The target was a pre-peptidase C-terminal domain-containing protein from Ruminococcus, possibly a single domain of it.

Target sequence: METKADETINGSIGFVNDKKEYDQYDWYMFNINERKHIIINTNSPEPFQYEIRLIGTDGEQTLSYTTCRGEIETIEYDLEPGRYYIRIYSSNYGEYEFSYNLNYDFNDG

Starting antibody Fv, numbered sequentially along each chain: VH: QVQLQQSGPELVKPGVSVKISCKASGYTFTDHEIYWVKQRPGQGLEWIGWINPLVGKTKYNEKFKGKATLTADTSSSTASMQLSSLTSEDSAVYFCAREEKFLMLYWGQGTSVTVSS VL: DIVLTQSPASLAVSLGQRATISCRASESLQVYGYNFLNWYQQKPGQPPKLLIYRASTLQSGIPARFSGSGSRTDFTLTINPVEADDVATYYCQQNKKDQQTFGSGTKLEIK

The two are predicted to dock like this:
Amino acid sequence: METKADETINGSIGFVNDKKEYDQYDWYMFNINERKHIIINTNSPEPFQYEIRLIGTDGEQTLSYTTCRGEIETIEYDLEPGRYYIRIYSSNYGEYEFSYNLNYDFNDG
Amino acid sequence: QVQLQQSGPELVKPGVSVKISCKASGYTFTDHEIYWVKQRPGQGLEWIGWINPLVGKTKYNEKFKGKATLTADTSSSTASMQLSSLTSEDSAVYFCAREEKFLMLYWGQGTSVTVSS
Amino acid sequence: DIVLTQSPASLAVSLGQRATISCRASESLQVYGYNFLNWYQQKPGQPPKLLIYRASTLQSGIPARFSGSGSRTDFTLTINPVEADDVATYYCQQNKKDQQTFGSGTKLEIK
Repeated sequence: METKADETINGSIGFVNDKKEYDQYDWYMFNINERKHIIINTNSPEPFQYEIRLIGTDGEQTLSYTTCRGEIETIEYDLEPGRYYIRIYSSNYGEYEFSYNLNYDFNDG
Repeated sequence: QVQLQQSGPELVKPGVSVKISCKASGYTFTDHEIYWVKQRPGQGLEWIGWINPLVGKTKYNEKFKGKATLTADTSSSTASMQLSSLTSEDSAVYFCAREEKFLMLYWGQGTSVTVSS
Repeated sequence: DIVLTQSPASLAVSLGQRATISCRASESLQVYGYNFLNWYQQKPGQPPKLLIYRASTLQSGIPARFSGSGSRTDFTLTINPVEADDVATYYCQQNKKDQQTFGSGTKLEIK
């Protein structure tokens, strides 16, 4: 019983009420009800820089992260049931996209 | 309070390898990338690469691919750079620096490597 | 690679005067209105120290007599007034691309 959640998430950062703002964070969340292996894939046009973090159920612990500088980047992690977060940070404004997949097939990356 | 303590000076012969260490303290080691920078006398600064110590991912300046190898040991909070097949061009001071919001904000004291004939 | 050309290579300035250091990039460093150009100070025997980021933002703890200006390809570090403690080499650096590069440096001396 495997289901891949293949949802492309498009976001923009550095705007607060349609105005440019520096050093902004975007938060996303998802829930899983059984053990899953997550793969997060990122993309952005070069040279927009941003950081993407997978955050644990306490909303604080970094489980994995990468920086994206116009290349496709990948985060992998094994998750126990619970609520998790994906945080985007950038020191500027721009557009980004990412998707994530959930499956039982573990990859010890 | 953030500190990066680098290993001491190295005097080595051409053709061998050397490993420079960078021990971090005062923060959660795995939460930040470690950058490496080369400074030759009179040559200014060159970015070598970075390592993500949480997952071991690295990026290298093309000039240093095959020359430098970046590693991290989370149990000792230590990032390391190995320089291989040393030549006189590798004689320099090497710095580690901790990333903060895409900036090299905290720096180690530097490690001098001298490749003598 | 993005080439950063600094001028002058060295500069002698009297105490209390203004020092101006130029950095020119081989391509625009501006992305969505941000200029990915930073300035570092390095004293002999010390690591570099961040002074200014995003062309004009003063790093915490840096005296207000340091300022940065410019956009796209042409940038300036200004020290006004120059003090004895400012004797150092100054580097511009771009972090627009993962392949980061530094300028060749400008050595500031007191005359």

All structures and outcomes here are computational predictions, and none was measured in an assay.

## Design 1

Heavy-chain T30→V, N52→L and K59→E, together with light-chain Y34→S, ranked far lower than the starting design. The model found no convincing pose. Heavy-chain N52 had hydrogen-bonded to target Y65, which a leucine side chain cannot do, and light-chain Y34 had rested against target Y22, N92 and Y93. Either loss could have mattered, but the mutations were not tested separately.

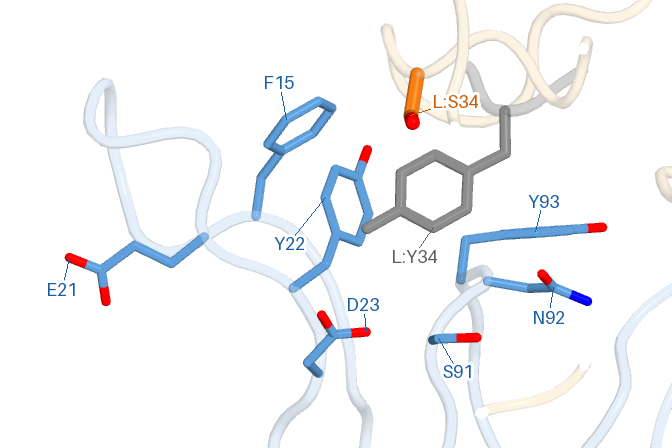
Light-chain Y34→S near target Y22, N92 and Y93, with the old side chain in gray, the new one in orange and target residues in blue. Each close-up shows one of several predicted models, with close polar atoms joined by dashes; the text goes by what most predictions agree on, which may be fewer bonds.

## Design 2

Heavy-chain L54→V and F102→L, with light-chain Y32→N and R54→A, were predicted to be severely damaging. The complex could not be modelled reliably. Every replacement shrank a contacting side chain, including heavy-chain F102, whose ring in CDR-H3 had lain against target Q49, Y50, E51, T67, R69 and Y89. The combined loss of packing was a plausible cause.

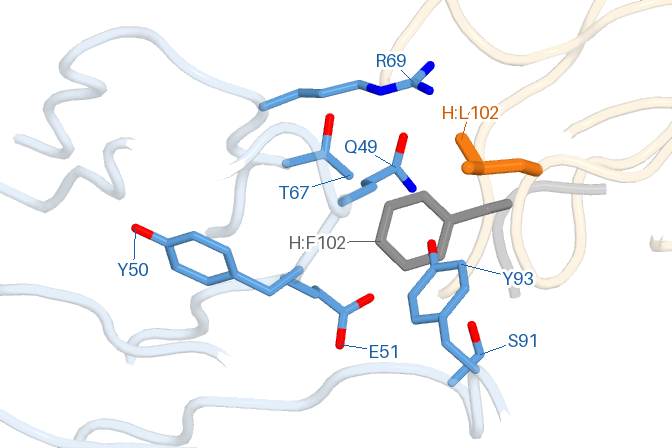
Heavy-chain F102→L beside target Q49, Y50, E51, T67 and R69.

## Design 3

With heavy-chain P53→K and L54→R and light-chain G33→A and Y34→L, the antibody was expected to be a weaker binder. Heavy-chain R54 added hydrogen bonds to the backbone of target T62 and L63, while the neighbouring K53 found no steady partner. Light-chain A33 only grazed the target, and L34 kept target N92 but lost Y22 and Y93. Hydrogen bonds from heavy-chain T30 and light-chain R54 also disappeared, so the losses may have outweighed the gains.

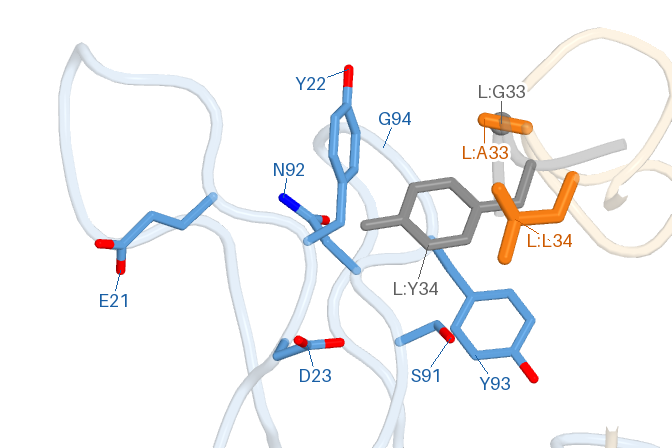
Light-chain Y34→L and G33→A near target Y22, N92 and Y93.

## Design 4

Heavy-chain K101→D, in CDR-H3, ranked higher and became the working design. The lysine had simply leaned on target Y89, whereas the aspartate hydrogen-bonded to target S91. Heavy-chain D31 also gained a salt bridge to target R53, and heavy-chain E99 no longer sat close to the like-charged target E51. Although light-chain R54 lost its bond to the target S91 backbone, a hydrogen-bond acceptor seemed to suit this site better than an amine.

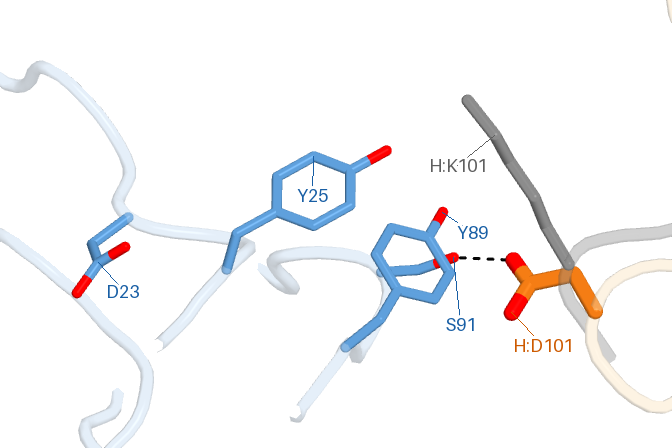
Heavy-chain K101→D beside target Y89 and S91.

## Design 5

Heavy-chain E33→L, V55→T and D101→E, plus light-chain F36→Y, were predicted to be tolerated, with no clear gain, and were not kept. Heavy-chain L33 gave up the hydrogen bond to target T67 and packed against target Y65 instead. Heavy-chain E101 bonded to target Y89 as well as S91, and light-chain Y36 bonded to target N92. These gains and losses may have cancelled.

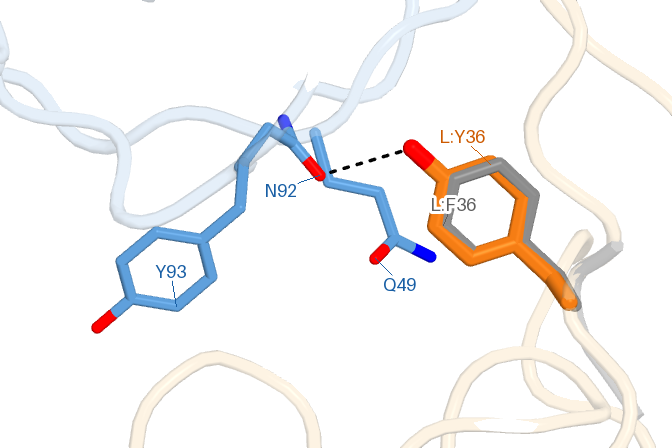
Light-chain F36→Y near target Q49, N92 and Y93.

## Design 6

Heavy-chain H32→Y, E33→Y, L54→R and D101→K made the antibody far less likely to bind, by the model. No dependable pose emerged. The set removed the carboxylates that had bonded to target T67 and S91 and put bulkier residues near target Y65. Crowding and added positive charge were both possible causes.

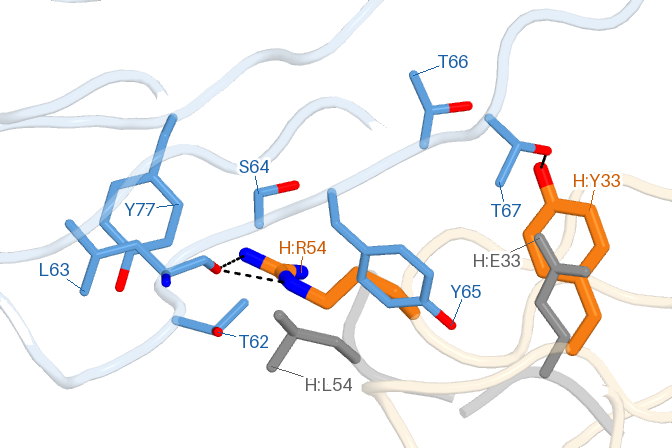
Heavy-chain L54→R and E33→Y along target residues T62 to T67.

## Design 7

For heavy-chain V55→W, in CDR-H2, the predicted effect was neutral, and the working design stayed unchanged. The valine had touched target S64, while the tryptophan hydrogen-bonded to the backbone of target Y65. Meanwhile, heavy-chain L54 lost contact with target T62. The position apparently had room for a large ring but drew no net benefit from it.

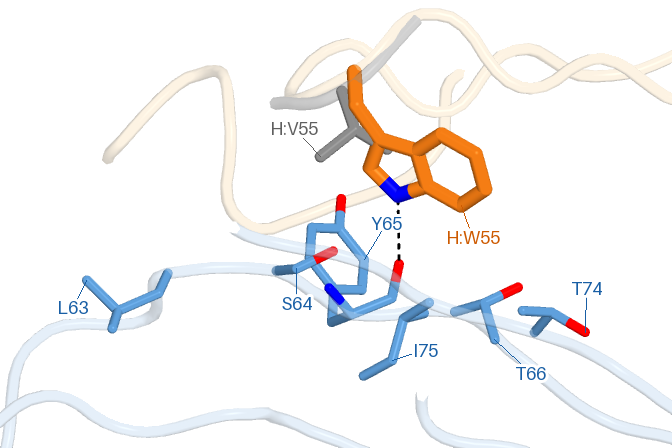
Heavy-chain V55→W near target S64, Y65 and T66.

## Design 8

Light-chain N95→D, in CDR-L3, was predicted to be advantageous and joined the working design. The residue kept its backbone hydrogen bonds to target Q49 and R69 and added a side-chain bond to Q49. Aspartate has nearly the shape of asparagine, so it probably supplied a better acceptor, and a negative charge near target R69, without disturbing the loop. Farther away, heavy-chain D31 exchanged its salt bridge to target R53 for a backbone bond to target Y65.

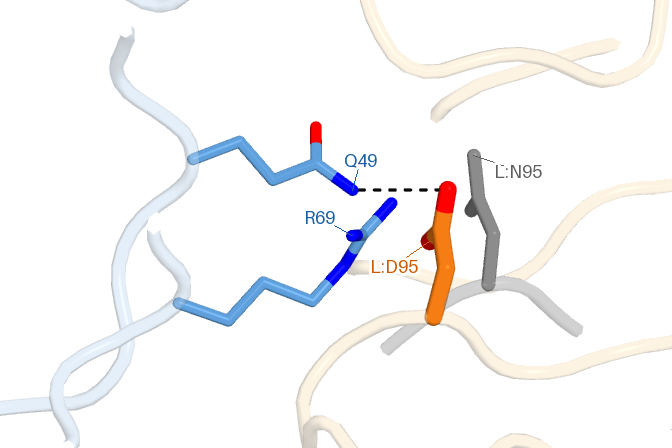
Light-chain N95→D beside target Q49 and R69.

## Design 9

Heavy-chain D101→K ranked lower than the working design. The aspartate had by now been hydrogen-bonding to both target Y89 and S91, and the lysine retained only packing against Y89. This reversal of design 4 supported the inference that these target hydroxyls favored a carboxylate partner.

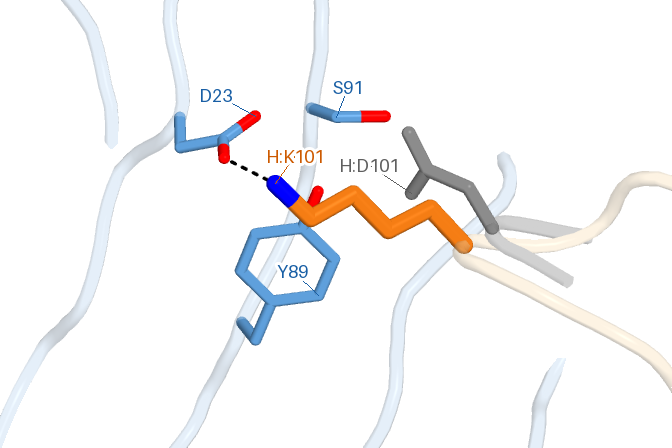
Heavy-chain D101→K near target D23, Y89 and S91.

## Design 10

The predicted effect of heavy-chain D101→Y and F102→W with light-chain V31→I and D98→G was strongly negative. The model could not place the antibody with confidence. Larger rings at adjacent CDR-H3 positions may have overfilled the site around target Y89, and the aspartate's hydrogen bonds were sacrificed too. Removing light-chain D98 from beside the like-charged target E73 might have been expected to help, but any benefit was hidden.

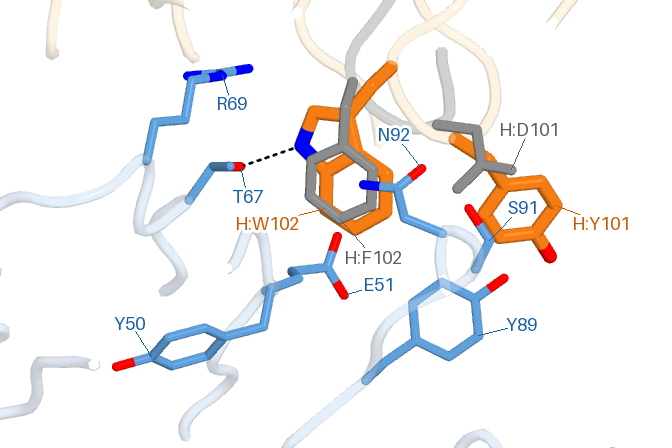
Heavy-chain F102→W and D101→Y near target Y50, E51, T67, Y89 and S91.

## Design 11

Heavy-chain E33→F and D101→E, combined with light-chain Y34→F and F36→T, were expected to give a much weaker binder. Heavy-chain F33 lost the hydrogen bonds to target T67, and E101 bonded to target Y89 but not S91. Light-chain F34, lacking a hydroxyl, no longer bonded to the backbone of target Y93 and G94. Light-chain T36 lost the packing against target F48, Q49 and N92 altogether. Since design 5 had tolerated E101 and a nonpolar heavy-chain residue 33, the light-chain losses were reasonable suspects, though unproven.

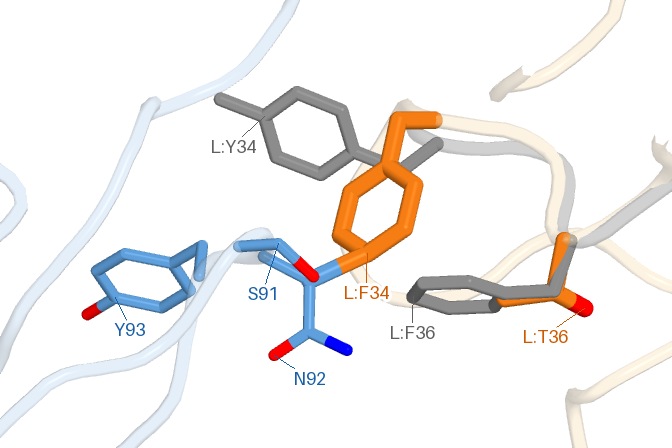
Light-chain Y34→F and F36→T near target S91, N92 and Y93, with the old binder laid onto the new pose.

## Design 12

On its own, heavy-chain F102→Q ranked far lower. It left no credible pose. The phenylalanine had packed against target Q49, Y50, E51, T67, Y89 and S90, and a flexible, polar glutamine presumably could not replace that broad, flat contact. The leucine and tryptophan variants had also lost the pose, although both came with other mutations.

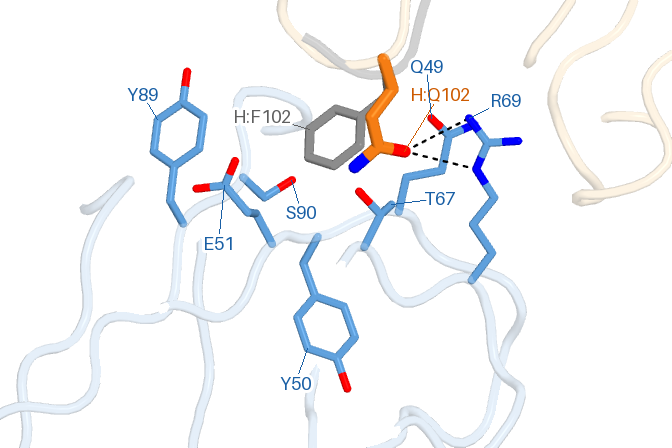
Heavy-chain F102→Q among target Q49, Y50, E51, T67, Y89 and S90.

## Design 13

Heavy-chain L54→F left the antibody less likely to bind, by the model. The ring extended the leucine's contacts with target T62 and Y65 to L63 and S64. However, heavy-chain E33 lost its bond to the target T67 backbone, heavy-chain D101 stopped packing against target Y89, and light-chain Y34 drew away from target N92. The extra bulk may have shifted the antibody, improving local packing at the expense of distant contacts.

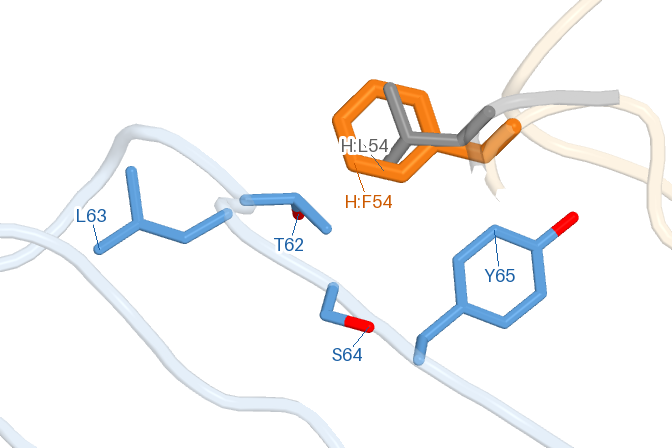
Heavy-chain L54→F along target T62, L63, S64 and Y65.

## Design 14

Heavy-chain V55→T with light-chain Y34→T, K96→Y and K97→R ranked higher, and all four mutations entered the working design. Heavy-chain T55 touched target S64 as the valine had. Light-chain Y96 maintained packing against target P47, R97 joined it there, and V31 reached target E46. Light-chain T34 retained only its packing against target Y93, so the tyrosine's wider contacts were dispensable in this setting. Better coverage of target P47 might explain the gain, but no mutation could be credited individually.

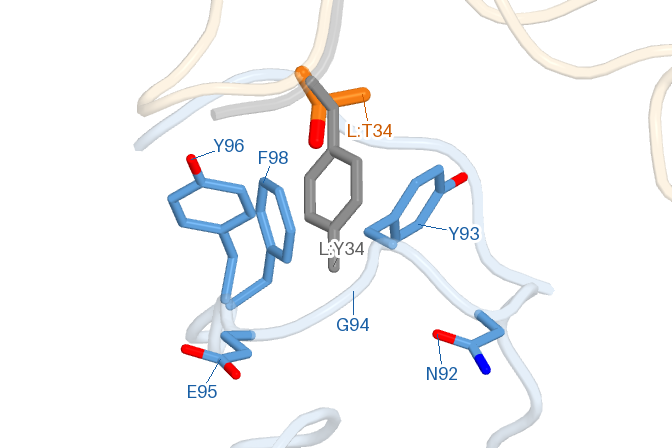
Light-chain Y34→T near target N92, Y93, G94 and Y96.

## Design 15

Light-chain Q100→E, in CDR-L3, was predicted to be damaging and was not kept. The glutamine had only brushed target R69, whereas the glutamate formed a salt bridge with it. At the same time, heavy-chain F102 lost its backbone hydrogen bond to that arginine. The new charge may have drawn target R69 away from a more useful arrangement.

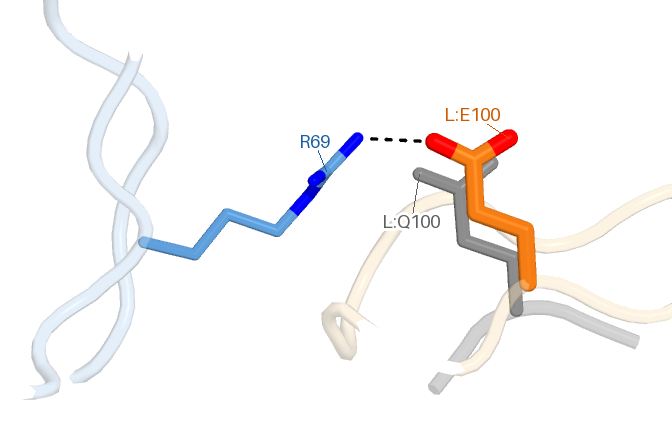
Light-chain Q100→E beside target R69.

## The resulting antibody

Design 14 was the best overall and ranked far higher than the start, with a confidently predicted interface. It carried heavy-chain V55→T and K101→D and light-chain Y34→T, N95→D, K96→Y and K97→R.

Its sequence: VH: QVQLQQSGPELVKPGVSVKISCKASGYTFTDHEIYWVKQRPGQGLEWIGWINPLTGKTKYNEKFKGKATLTADTSSSTASMQLSSLTSEDSAVYFCAREEDFLMLYWGQGTSVTVSS VL: DIVLTQSPASLAVSLGQRATISCRASESLQVYGTNFLNWYQQKPGQPPKLLIYRASTLQSGIPARFSGSGSRTDFTLTINPVEADDVATYYCQQDYRDQQTFGSGTKLEIK

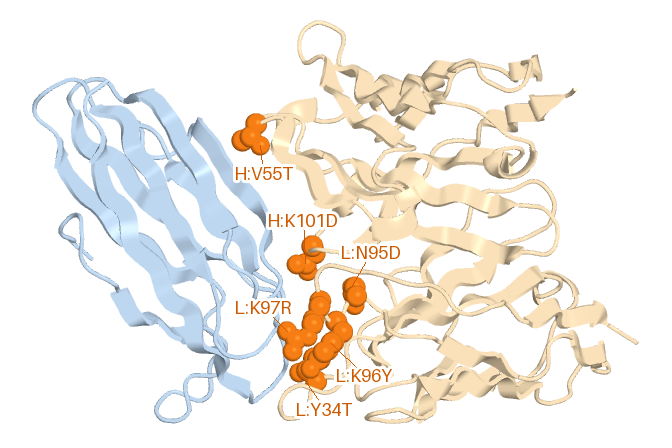
The whole final complex, with the target in pale blue, the binder in pale orange and side chains that differ from the start as orange spheres.

## What the target wants

The predictions favored a phenylalanine at heavy-chain 102, lying across target Q49 to E51, T67 and Y89, with an aspartate at heavy-chain 101 to bond with target Y89 and S91. They also favored aspartate at light-chain 95, which in the best design bonded to target Q49 and formed a salt bridge with R69.

Around this core, heavy-chain residues 30 to 33 and N52 hydrogen-bonded to the target strand at Y65 and T67, and heavy-chain K57 and K59 paired with target E73. Leucine was preferred to phenylalanine at heavy-chain 54, while position 55 was permissive. The best design also kept light-chain F36 against target F48, Q49 and Y93, and covered target P47 with light-chain V31, Y96 and R97, though these were never varied singly.

The predictions argued against glutamine at heavy-chain 102, lysine at heavy-chain 101 and glutamate at light-chain 100. Added bulk or a new salt bridge was not favored when it came at the cost of established contacts elsewhere.